User: The target is silicatein from Petrosia ficiformis.

Target sequence: LPETVDWRTGGAVTHVKDQLRCGCSYAFAAVGALEGAAALARGRTASLSEQNVLDCSVPYGNHGCSCEDVNNAFMYVIDNGGLDTTSSYPYVSRQYYCKFKSSGVGATATGIVTISSGDESSLESALATAGPVAVYIDASHSSFQFYKYGVLNVPNCSRSKLSHAMILIGYGTTSSKKYWLLKNSWGPNWGISGYIKMSRGMSNQCGIATYASFPTL

Starting minibinder: MKLSKEEVKKFKKEFIEEKGEDYYKSENAPKGFYVGSEYFQEKIKEIGIETDDEEFEKWFIEKKEEIF

The predicted pose of the binder on its target:
Amino acid sequence: LPETVDWRTGGAVTHVKDQLRCGCSYAFAAVGALEGAAALARGRTASLSEQNVLDCSVPYGNHGCSCEDVNNAFMYVIDNGGLDTTSSYPYVSRQYYCKFKSSGVGATATGIVTISSGDESSLESALATAGPVAVYIDASHSSFQFYKYGVLNVPNCSRSKLSHAMILIGYGTTSSKKYWLLKNSWGPNWGISGYIKMSRGMSNQCGIATYASFPTL
Amino acid sequence: MKLSKEEVKKFKKEFIEEKGEDYYKSENAPKGFYVGSEYFQEKIKEIGIETDDEEFEKWFIEKKEEIF
């Protein structure tokens, strides 16, 4: 495996988005993983619609702006035959009725790959070979919420009480600290231009490998 | 750094009016905490209270239940 991975240099990552007042990080994480898979399969990235997920994945167990599950979002995309682009189905930060248009489809998916829970080695391998991965973390600690720079280290972070979904886009080492590189959905002013480096190889800190998945096309 | 309970209530009310009720409704939403912290830090500076990031962050964590 490479010592460093950053899918932004490969063109598989869109601009940093902002979920605004809607509690739908699962939609942003699912869409980011699908954007990555589509870019790798087709050589280009298109922004895909989190609103399409938000409005249309309720029958799959999601609850709009009241959270739920990245894998439910993937199941919607698979069953539906695709997900619209952002330009076809713009984000409005609240749940509406489903307005999916087949003419607006920007990507499809055929399956879901899940990472063995807690297995950071498998997560590293999946990220390096398949592209961006949707992950969940314990984001309840103030050091995450106030994050500005560096490699976040939260020794008492939960490995199982997960509160926020994000897109894993890389890994590396800086100043002898191994990190995971993640894309957040709180806009470009949070963290490092909307990104965070979190401790890697520290016994699944914050549960980063606990509930990770990515789509297959 | 000292703000009265009345000042905290005032800034909370203004936060809700400017950023929307949805940020306030989610007691465990990590983004609501982040947005609130930036809002309060700006308001504290506007009324002339000098603070550094460490002092403000410690105070804001202590006030979490009062604000959210």

All structures and binding outcomes discussed here are computed, not measured.

What does Asp53Glu do to the binder?

Expert: Asp53, in the binder's third helix, forms a salt bridge with target Lys148. The mutation is expected to enhance affinity, so this mutant becomes the running best. Glu53 rests against Lys148, and its extra length may let the same charge reach the lysine more comfortably.

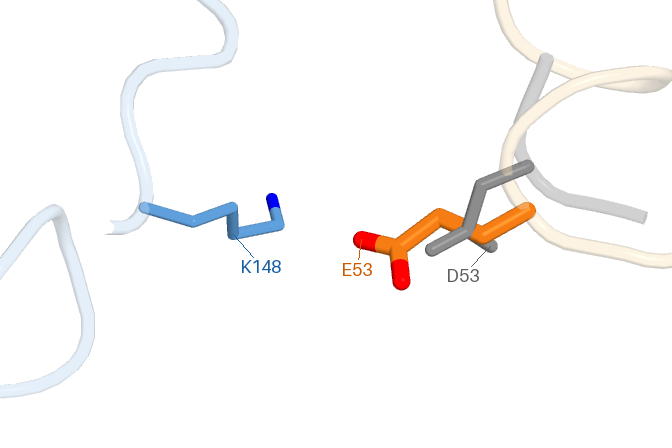
Asp53Glu beside target Lys148, with the old side chain gray, the new one orange and the target residue blue. Only one of the repeated predictions is pictured each time, with dashes for its possible hydrogen bonds; only those that persist from model to model count as bonds in the text.

User: What about Glu57Gln, in the same helix?

Expert: Glu57 lies against target Phe146. Predicted affinity probably decreases, and glutamate stays. Gln57 still touches Phe146, while binder Lys19 gains a backbone hydrogen bond to target Arg21. These contacts don't explain a loss, though removing a negative charge near target Lys148 could matter.

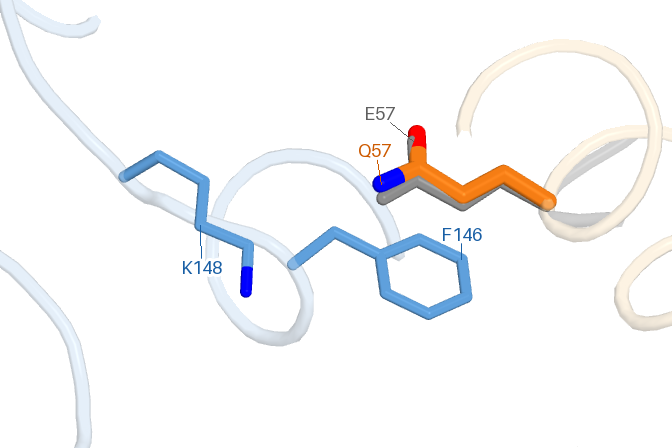
Glu57Gln with target Phe146 and Lys148.

User: How does Tyr23Trp fare?

Expert: Tyr23, in a binder loop, nestles against target Leu20 and Arg21 and hydrogen-bonds to the Arg21 backbone. This mutant comes out behind in the prediction and is dropped. Tryptophan touches both residues but lacks that bond. Binder Lys19 gains a backbone hydrogen bond to Arg21, but binder Lys31 loses its packing against target Gln19 and Leu20, suggesting that the larger ring disturbs its neighbors.

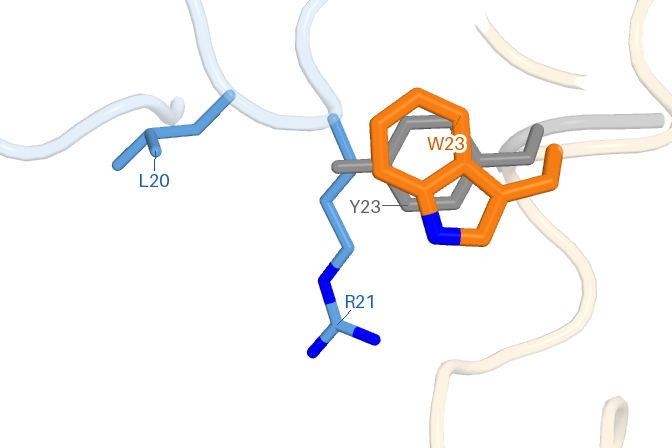
Tyr23Trp with target Leu20 and Arg21.

User: And Tyr23Val?

Expert: This replaces the same tyrosine beside target Leu20 and Arg21. Computed binding goes down, so Tyr23 remains. The mutant cannot be placed reliably on the target. Both substitutions suggest that the site suits tyrosine's particular reach and hydrogen-bonding hydroxyl.

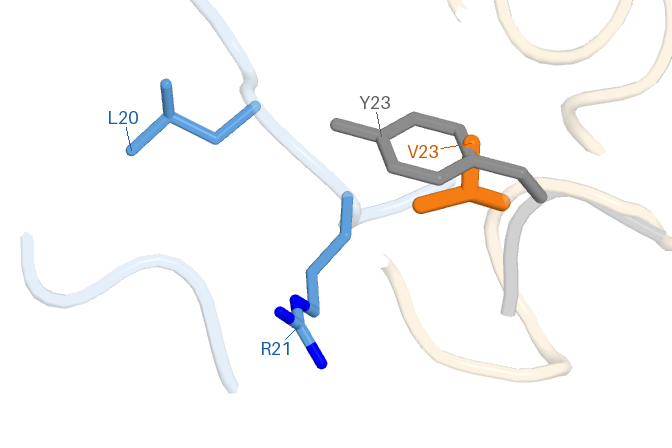
Tyr23Val with target Leu20 and Arg21.

User: What happens with Pro30Asp?

Expert: Pro30, in the binder's second helix, touches target Ala139, Gln145 and Trp186. Predicted affinity increases, and the mutation joins the running best. Asp30 keeps the contacts with Ala139 and Trp186, gives up Gln145 and hydrogen-bonds to target Ser163. That bond, which proline's side chain cannot make, is the likely benefit.

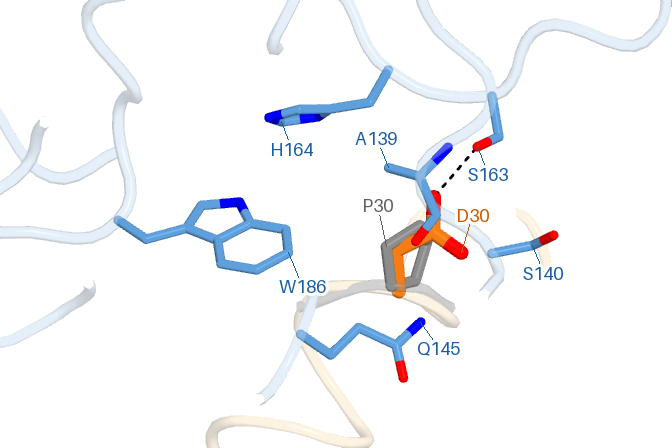
Pro30Asp among target Ala139, Ser140, Gln145, Ser163, His164 and Trp186.

User: What does Tyr34Gln do, a turn further along?

Expert: Binder Tyr34 sits against target Trp186 and Trp190. The mutation is expected to reduce affinity sharply and is not kept. There is no trustworthy bound structure to inspect, but a flexible polar amide is presumably a poor substitute for a ring against those tryptophans.

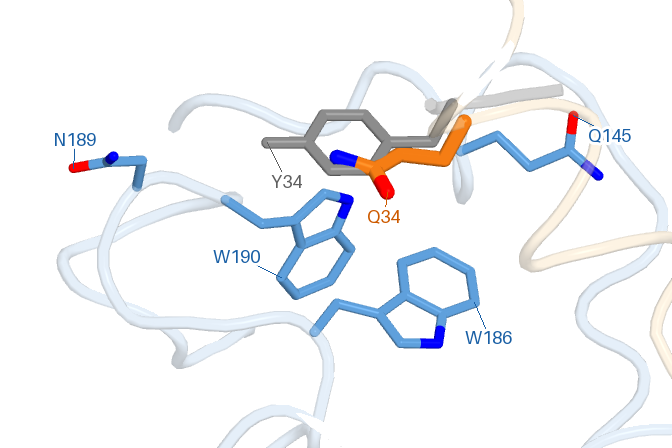
Tyr34Gln with target Gln145, Trp186, Asn189 and Trp190.

User: How about Lys31Ser?

Expert: Lys31, also in the second helix, forms a salt bridge with target Asp18, touches target Gln19, Leu20 and Trp186, and hydrogen-bonds to the Leu20 backbone. The mutant comes out far behind in the prediction, leaving the running best unchanged. Its placement is uncertain, but serine is probably too short to fill the space by Leu20 and Trp186 or reach that backbone.

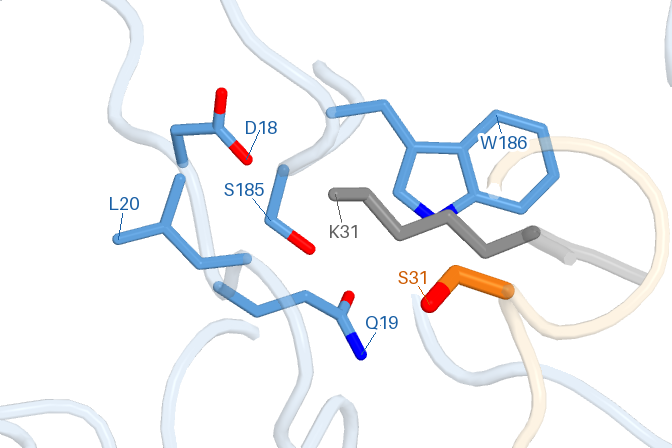
Lys31Ser with target Asp18, Gln19, Leu20, Ser185 and Trp186.

User: What is the effect of Asp22Tyr?

Expert: Asp22, in the binder's loop, leans on target Arg21 and forms a salt bridge with it. Computed binding goes down steeply, so aspartate is retained. No dependable binding arrangement emerges. Losing the charge that pairs with arginine is a plausible cause, as is the added bulk.

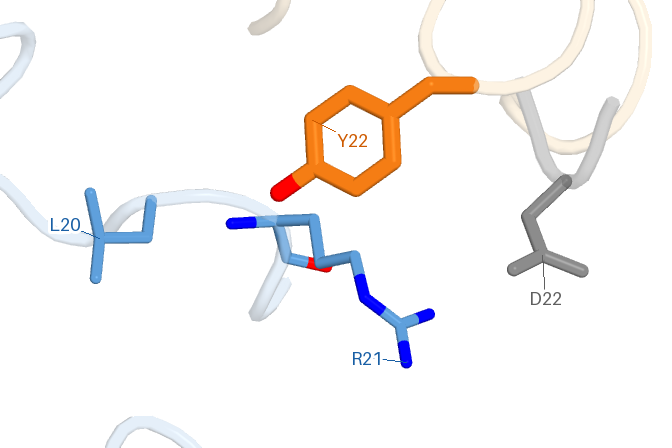
Asp22Tyr with target Leu20 and Arg21, the old binder superimposed on the new pose.

User: And Lys31His?

Expert: Binder Lys31 still pairs with target Asp18 and contacts target Gln19, Leu20 and Trp186. This mutation is expected to help and is carried forward. His31 keeps the Leu20 backbone hydrogen bond and the packing against Leu20 and Trp186, but not the salt bridge, which therefore seems dispensable. Its ring may fill the space well while supplying a donor that serine could not position.

The nearby loop also shifts, which may contribute. Binder Asn28 gains hydrogen bonds to Gln19 and the Leu20 backbone and trades its bond to the backbone of target Gly23 for packing, while binder Glu27 loses touch with Gly23.

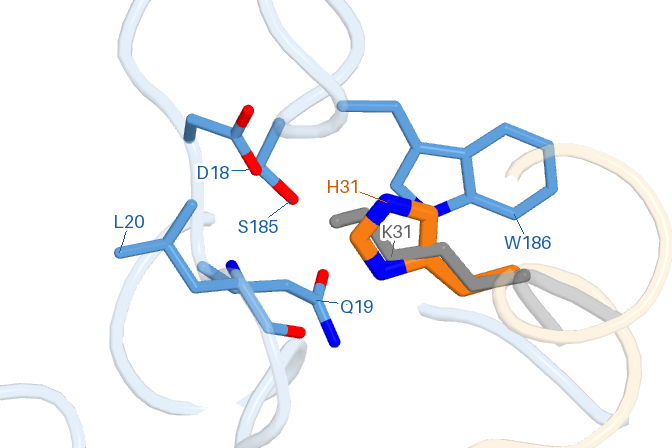
Lys31His with target Asp18, Gln19, Leu20, Ser185 and Trp186.

User: Where does Glu57Tyr land?

Expert: In the running best, Glu57 touches target Phe146 and forms a salt bridge with target Lys148. Predicted affinity increases slightly, and tyrosine is adopted. Tyr57 lies against both residues. Binder Phe60 now also reaches Phe146, and binder Asp30 meets target Gln145. The extra packing may just outweigh the lost charge pair, a compensation glutamine would not offer.

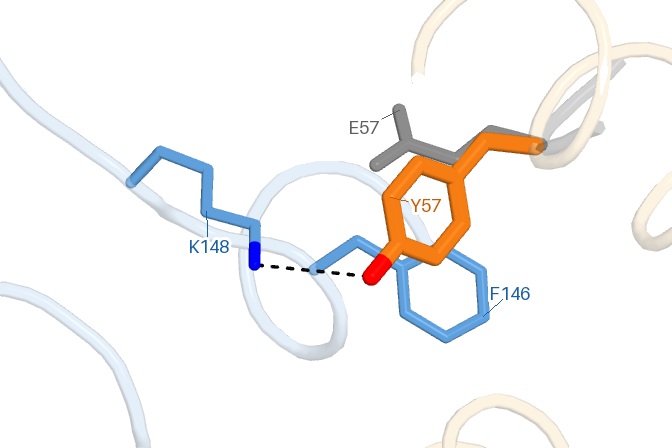
Glu57Tyr with target Phe146 and Lys148.

User: What about Glu27Gln?

Expert: Glu27, in the binder's loop, hydrogen-bonds to target Ser66 and rests against it and target Cys67. The mutation is expected to hurt badly and is discarded. With no reliable model of the complex, the cause is unclear. The two side chains are nearly the same size, so the carboxylate's charge or its strength as a hydrogen-bond acceptor may be what counts.

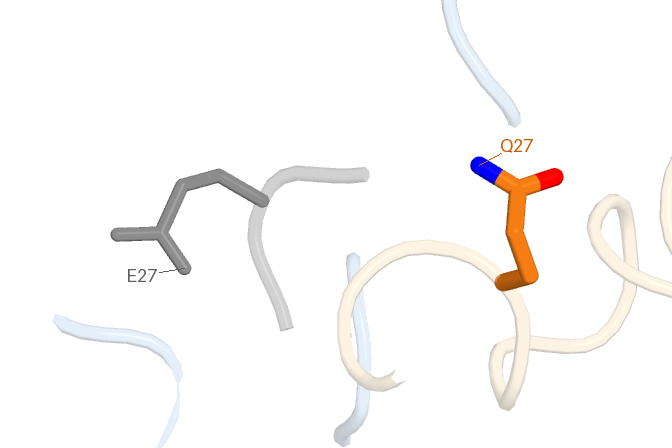
Glu27Gln, with the old binder overlaid on the new pose and no target residue near enough to draw.

User: How does Tyr34Trp compare?

Expert: Binder Tyr34 contacts target Trp186 and Trp190. Computed binding goes down, so tyrosine stays. Trp34 keeps Trp190 and reaches target Gln145, Phe146 and Asn189, but leaves Trp186. Binder Asp22 also loses its salt bridge to target Arg21, and binder Glu27 loses its hydrogen bond to target Ser66 and its contact with Cys67. The bigger ring may nudge the binder enough to loosen the loop.

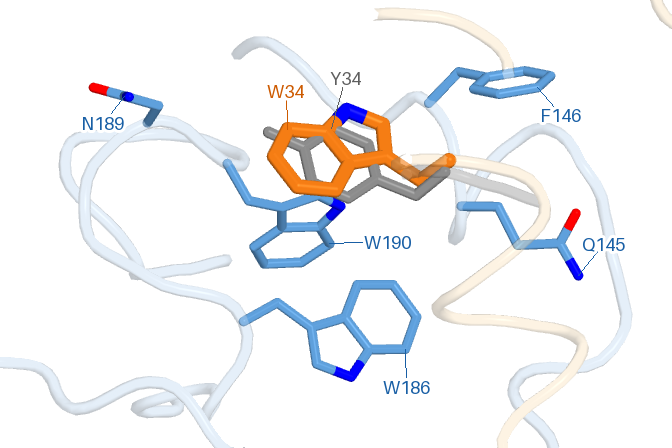
Tyr34Trp among target Gln145, Phe146, Trp186, Asn189 and Trp190.

User: And Tyr57Trp?

Expert: Binder Tyr57 lies across target Phe146 and Lys148. Predicted affinity decreases greatly, and the running best stands. How this mutant would sit is unresolved, but the indole may be too bulky for a space that accepts tyrosine.

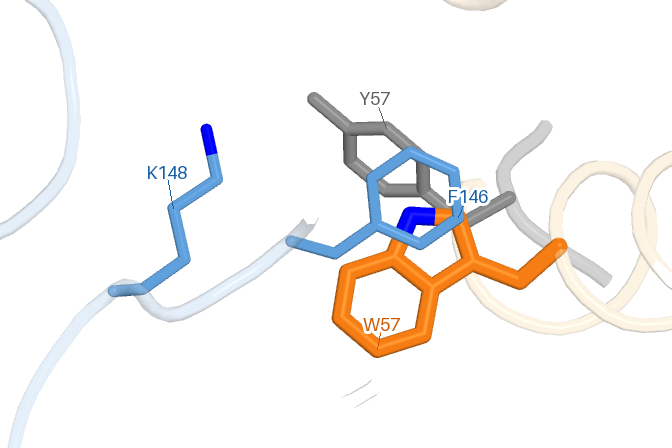
Tyr57Trp with target Phe146 and Lys148.

User: What does Asp22Glu do?

Expert: Binder Asp22 touches target Arg21 and pairs with its charge. Computed binding is essentially unchanged, and Asp22 is kept. Glu22 still contacts Arg21, though without the salt bridge, and binder Phe33 loses contact with target Gln145. Given the tyrosine result, a nearby negative charge may matter more than exact pairing.

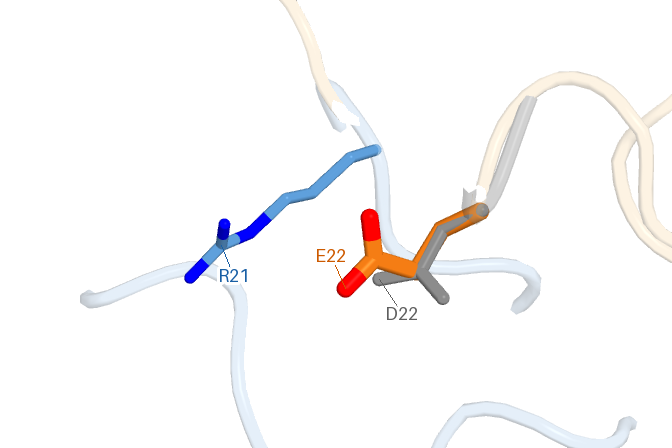
Asp22Glu beside target Arg21.

User: Which design is best overall, and what does this target want?

Expert: The best design carries Pro30Asp + Lys31His + Asp53Glu + Glu57Tyr: MKLSKEEVKKFKKEFIEEKGEDYYKSENADHGFYVGSEYFQEKIKEIGIETDEEEFYKWFIEKKEEIF

It comes out far ahead of the start in the prediction, with a moderately confident interface.

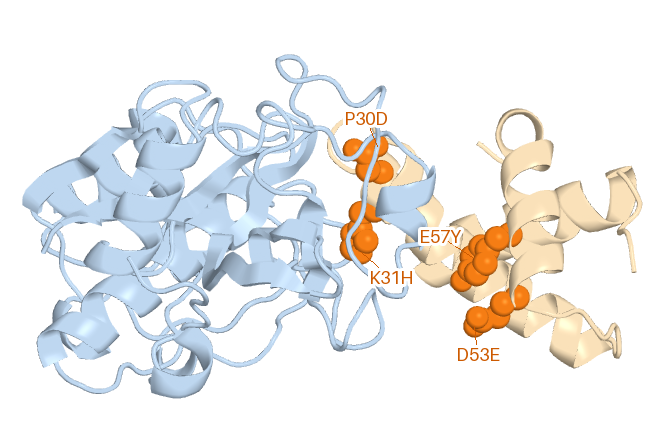
The final complex, with the target pale blue, the binder pale orange and the mutated side chains as orange spheres.

In the binder's loop, the predictions favor an acid at position 22 beside target Arg21, and Tyr23 against target Leu20 and Arg21. They also favor Glu27 at target Ser66 and Cys67. Binder Asn28 adds hydrogen bonds, though no mutant tests it.

In the second helix, they favor Asp30, which hydrogen-bonds to target Ser163 and Gln145, His31 against target Leu20 and Trp186, and Tyr34 on target Trp186 and Trp190. In the third, they favor Glu53, which forms a salt bridge with target Lys148 in the final model, and, narrowly, Tyr57. That tyrosine joins the untested binder residues Phe33, Ser37, Phe60 and Ile61 around target Phe146.

The predictions argue against removing the loop's negative charges at 22 and 27, shrinking the side chains at 23, 31 or 34, and enlarging the tyrosines at 23, 34 or 57 to tryptophan.